# Interface changes in a minibinder against a DUF3168 protein

The binder covers a strand surface of a DUF3168 domain-containing protein, where aromatic and aliphatic side chains lie beside loops and a charged stretch of helix.

Target sequence: MLTLADVKDWLKGFQVGEHFYCGKIDSKPEKTIGVYQRKPSGQPRVALGGLENTSYEVKQISVLVHWNQYSSQTEEAAASLYEKIRSAGEEGLTIRDTRVFFIRMEVPEPVDVGTDEGGIYERVIWFDVIYERSE

Starting binder, 66 residues: GDDDDDDSPEAAKAFLKSELRDFKRVLRKGAASGYLSPAEQRALRAWFKQELAGYISDEEFDAELQ

Binder helix 1 runs past target R86, E90 and F102, a connecting loop meets target G92 and R99, and helix 2 covers target Y56, F101 and I130. Structures and effects on binding alike come from computation, not experiment. Each step changes the best design so far, called the reference.

## The helices around target F102

Step 1 examines F23W in helix 1, and the result is a predicted loss of binding relative to the starting design. F23 rests against target F102. Tryptophan may be too bulky here, but the variant cannot be placed reliably.

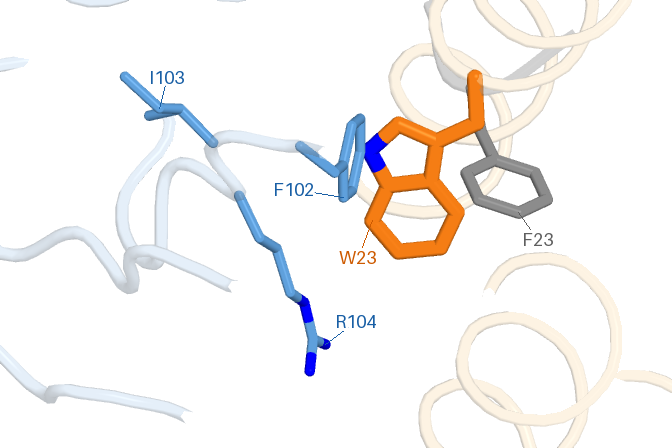
F23W overlaid on the earlier pose near target F102, with the old side chain gray, the new one orange and target residues blue. Only one of the repeated predictions is pictured each time, with dashes for its possible hydrogen bonds; the text counts only contacts that most of the models share.

In step 2, D22R in helix 1 reads as a large gain for predicted binding. Aspartate sits near the like charge of target E90. Arginine forms a salt bridge with it, lies against target R86 and F102, and hydrogen-bonds to the backbone of target R86 and I103. These contacts apparently outweigh the nearby positive charge of target R86. Binder E19 also shifts from target R104 to M105. D22R is carried forward.

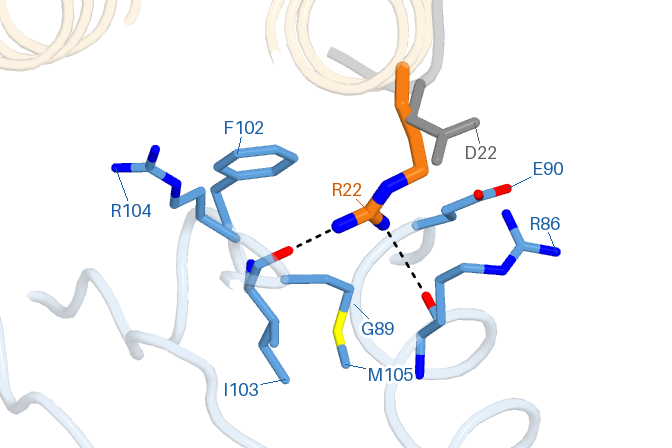
D22R among target R86, E90, F102 and I103.

Step 3, W47F in helix 2, is a large predicted regression from the reference. Phenylalanine still meets target Y56, V58 and I130 but loses target F102 and R104, suggesting that the larger indole is needed to span this patch.

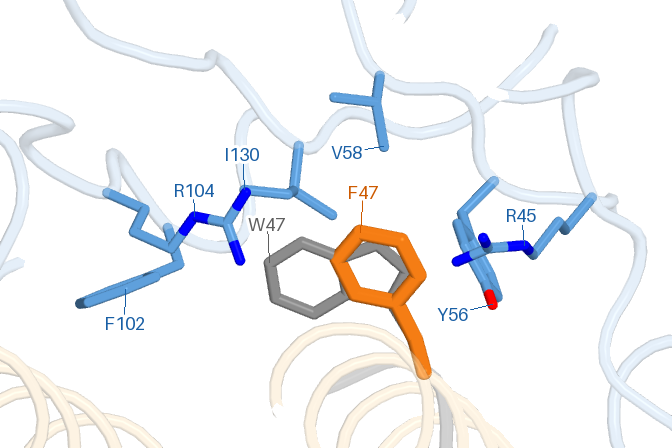
W47F with target Y56, V58, F102, R104 and I130.

The computed outcome for R22Y in step 4 is a large loss. Tyrosine keeps the hydrogen bond to the target R86 backbone but gives up the bond to target I103 and the salt bridge with target E90.

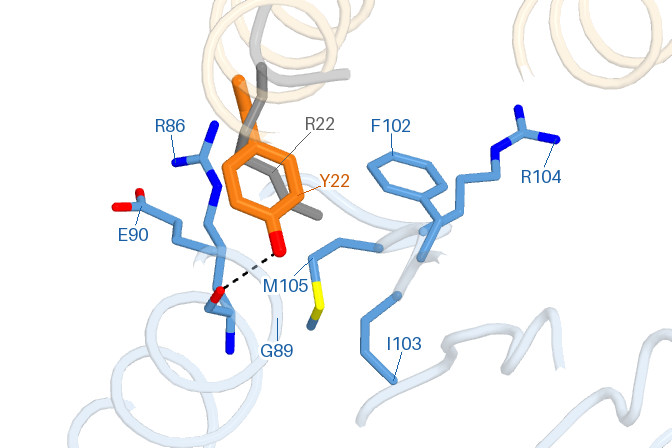
R22Y beside target R86, E90 and I103.

According to the model, R22E in step 5 greatly decreases binding. Glutamate pairs with target R86, yet it returns negative charge to the vicinity of target E90 and lacks arginine's packing and backbone hydrogen bonds.

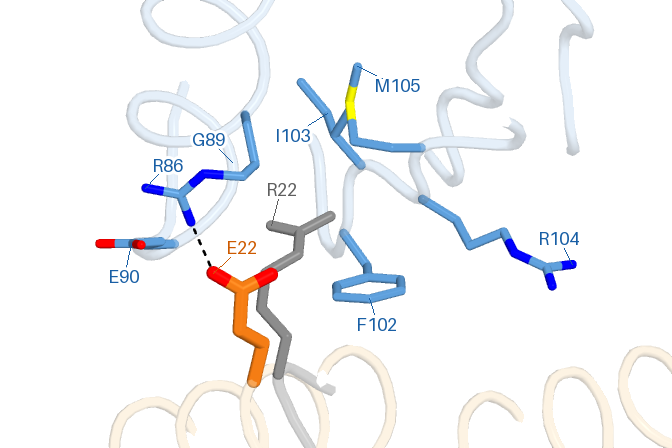
R22E near target R86 and E90.

The F48H variant of step 6 is dropped, with much weaker predicted binding. Both rings touch target F102 and R104 from helix 2, so the contacts do not explain the loss. The more polar histidine may tolerate burial less well.

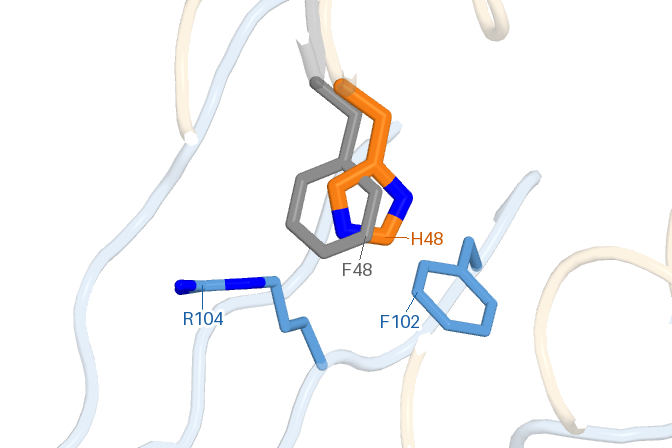
F48H against target F102 and R104.

## The loops and polar rim

Step 7 tests Y35F in the connecting loop, and the result is a predicted gain. Removing the hydroxyl sacrifices hydrogen bonds to the backbone of target L93 and V100, while contact with target G92 and R99 persists. Those bonds perhaps fail to repay the cost of stripping water from the hydroxyl. Y35F joins the reference.

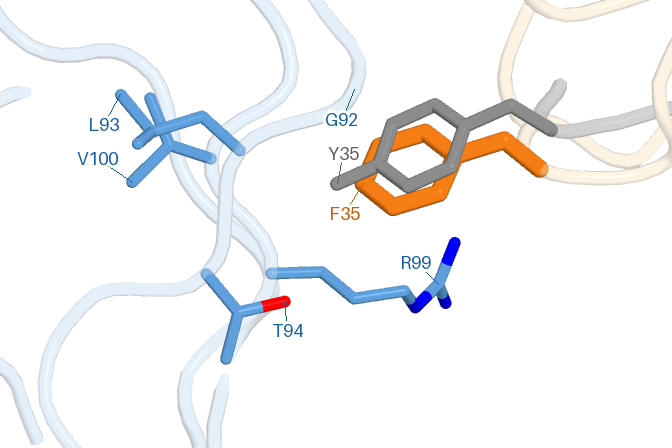
Y35F beside target G92, L93, R99 and V100.

In step 8, E19V in helix 1 amounts to a large loss for modelled binding. Glutamate lies against target M105 and hydrogen-bonds to its backbone, whereas the short, nonpolar valine only grazes the surface.

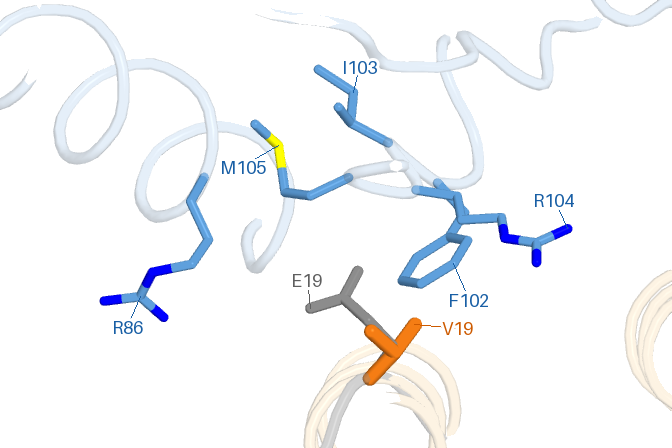
E19V near target F102, R104 and M105.

Step 9, D6P, brings essentially no predicted change and is not retained. Neither residue makes lasting contact with the target from the binder's N-terminal loop.

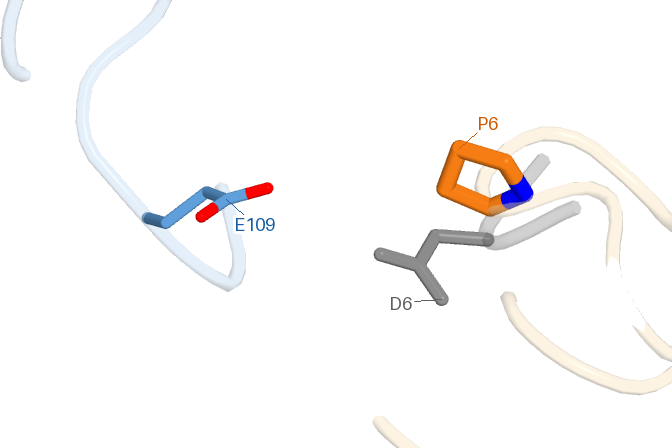
D6P with target E109.

For E40D in helix 2, step 10, the computed outcome is a loss against the reference. Both acids pair with target R99 and touch target F101, leaving no clear explanation, although the shorter side chain may reach them less comfortably.

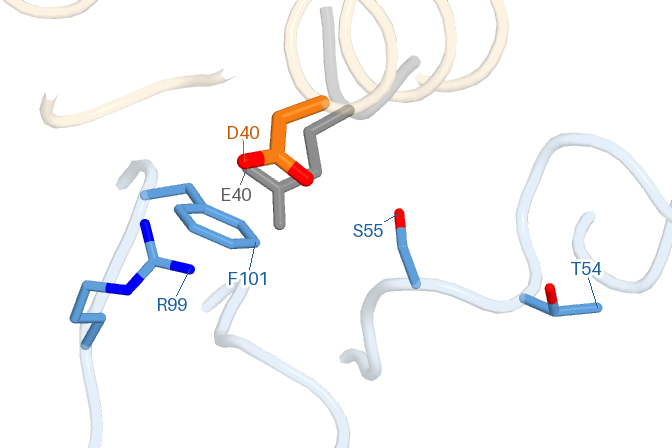
E40D beside target R99 and F101.

## The aromatic core and its borders

According to the model, K29R with F48Y in step 11 increases binding. In helix 1, lysine only brushes target E90 and E91, whereas arginine forms salt bridges with both. Y48 preserves the ring contacts with target F102 and R104, and binder S18 gains a hydrogen bond to target R86. Both changes enter the reference, and their separate contributions are unknown.

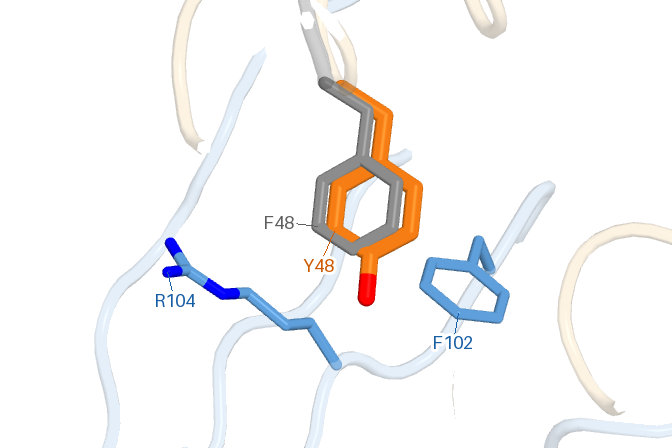
F48Y against target F102 and R104.

The variant with F35S and L44F, step 12, is set aside with far weaker predicted binding. Serine keeps the main-chain hydrogen bond to target R99 but loses the ring's packing against target G92, L93 and R99. In helix 2, F44 adds target Y56 to leucine's contacts, while binder E40 loses its salt bridge. Either change could be responsible.

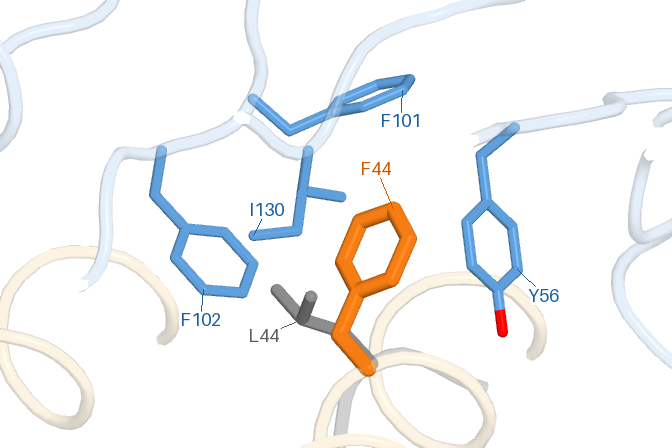
L44F near target Y56, F101, F102 and I130, with the old binder overlaid on the new pose.

Step 13 examines D6Y with W47V, and the result is a large predicted loss. No reliable placement emerges, so the new contacts are unknown. Removing the broadly engaged W47 seems a likelier cause than replacing D6, which has no steady partner, but the step does not separate them.

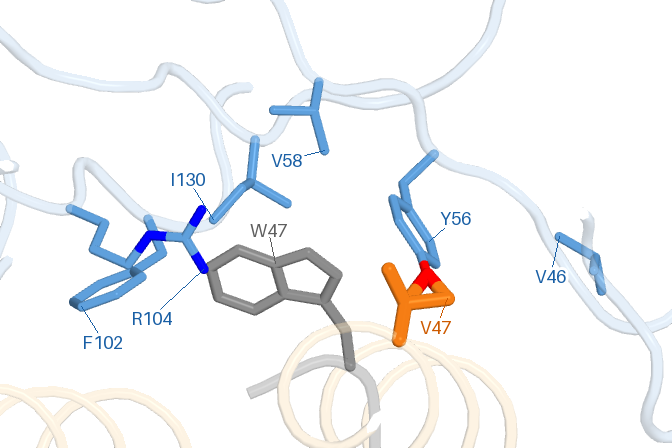
W47V with target Y56, V58, F102 and I130.

In step 14, F23Y with W47M reads as a large loss for computed binding. Y23 still touches target F102, while methionine keeps target Y56 and I130 but loses target V58, F102 and R104. The reduced coverage echoes step 3, though the added hydroxyl may also matter.

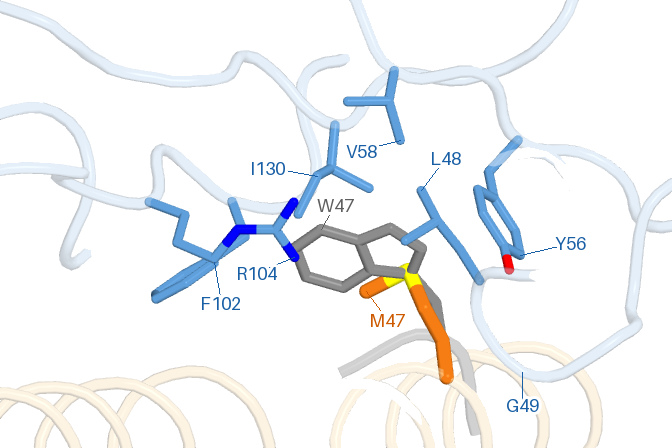
W47M among target Y56, V58, F102, R104 and I130.

Step 15, R22Y on the updated reference, is a large predicted regression. This time tyrosine keeps the backbone hydrogen bonds to target R86 and I103 and also touches target G89, so those bonds alone seem insufficient. Elsewhere, binder V26 loses target E90 and binder W47 loses target R104.

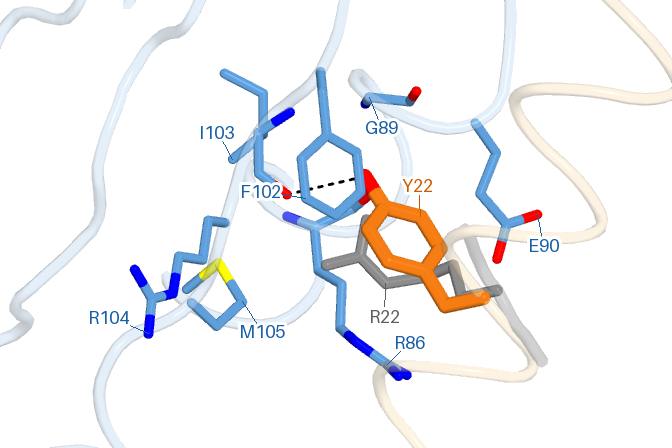
R22Y beside target R86, G89, E90 and I103.

The modelled outcome for F15L with R22K in step 16 is a large loss. In helix 1, L15 keeps target V107 and P108 but exchanges target M105 for E106. Lysine preserves the positive charge and the bond to target I103, yet it loses target R86, as do binder S18 and E19. Arginine's broader hydrogen-bonding group may matter, although F15L confounds the comparison.

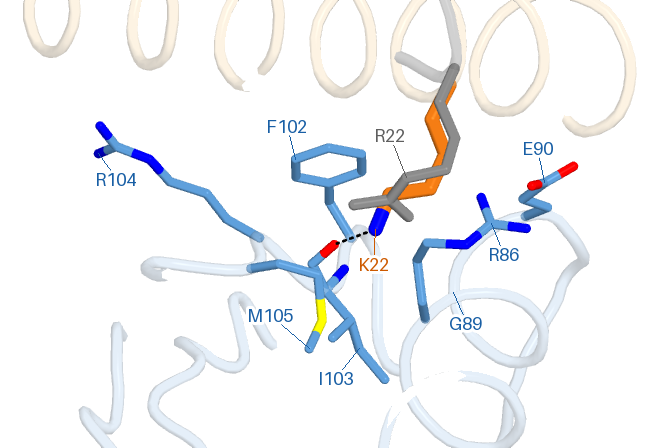
R22K near target R86, E90, F102 and I103.

According to the model, S18N with F35L in step 17 greatly decreases binding. Asparagine loses serine's hydrogen bond to target R86, and leucine retains only the main-chain bond to target R99. This step alone cannot apportion the loss.

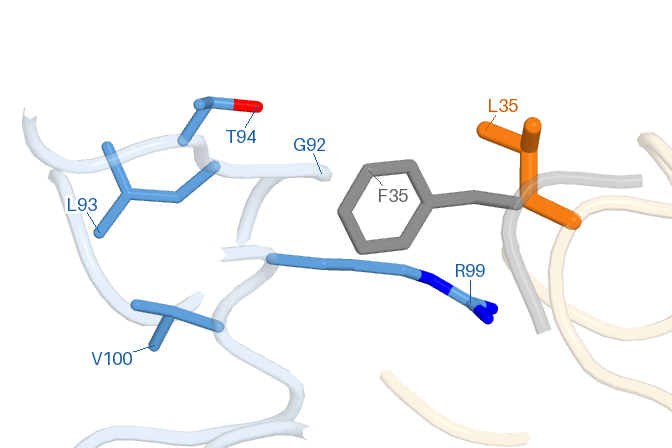
F35L beside target G92, L93 and R99.

The variant combining R22Y and L44F, step 18, is discarded with much weaker expected binding. Tyrosine loses target F102 and I103, while F44 again adds target Y56. R22Y is already costly alone, so the effect of L44F remains unresolved.

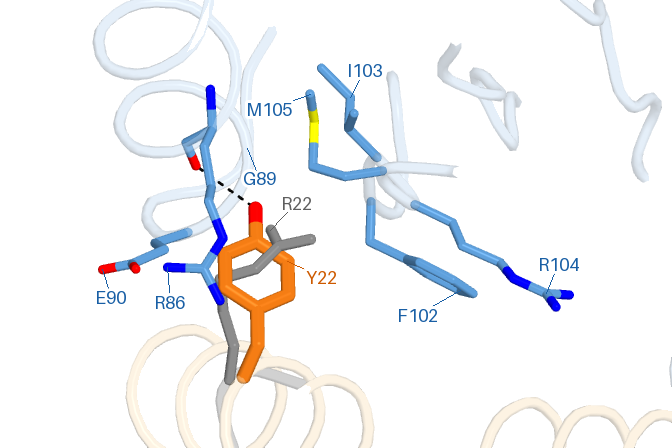
R22Y with target R86, E90, F102 and I103.

Step 19 tests F35L alone, and the result is a large predicted loss. Packing against target G92, L93 and R99 disappears, as does the salt bridge from binder R29 to target E90. F35L could therefore account for step 17 by itself, and this site appears to need a ring more than simple hydrophobicity.

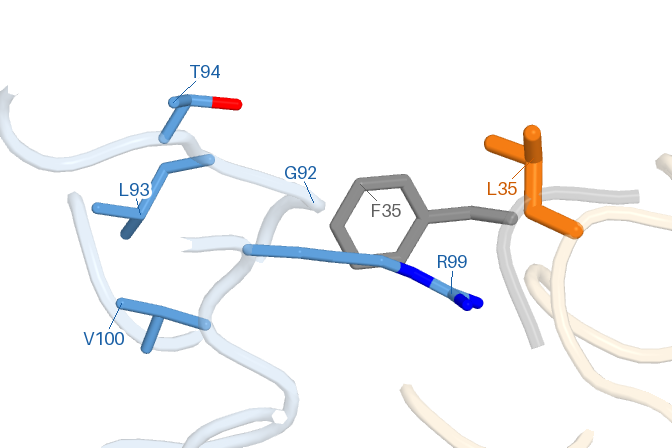
F35L near target G92, L93, R99 and V100.

## The whole interface

The best design carries D22R, K29R, Y35F and F48Y. Its interface is modelled with confidence, and its predicted binding is far better than that of the starting design.

Final binder: GDDDDDDSPEAAKAFLKSELRRFKRVLRRGAASGFLSPAEQRALRAWYKQELAGYISDEEFDAELQ

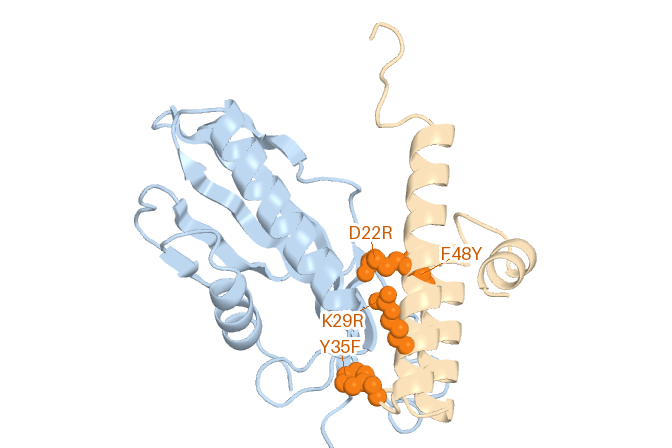
The final complex, with the target pale blue, the binder pale orange and side chains that differ from the start as orange spheres.

The predictions favor a binder anchored by arginine at position 22, near target E90 and the backbone of target R86 and I103; tryptophan at 47, spanning the strand surface; and phenylalanine at 35, against the loop around target G92. Around these, they favor glutamate at binder positions 19 and 40, phenylalanine at 23, and R29 together with Y48. They disfavor acids or tyrosine at 22, smaller side chains at 47, loss of the ring at 35, tryptophan at 23, histidine at 48, valine at 19 and aspartate at 40.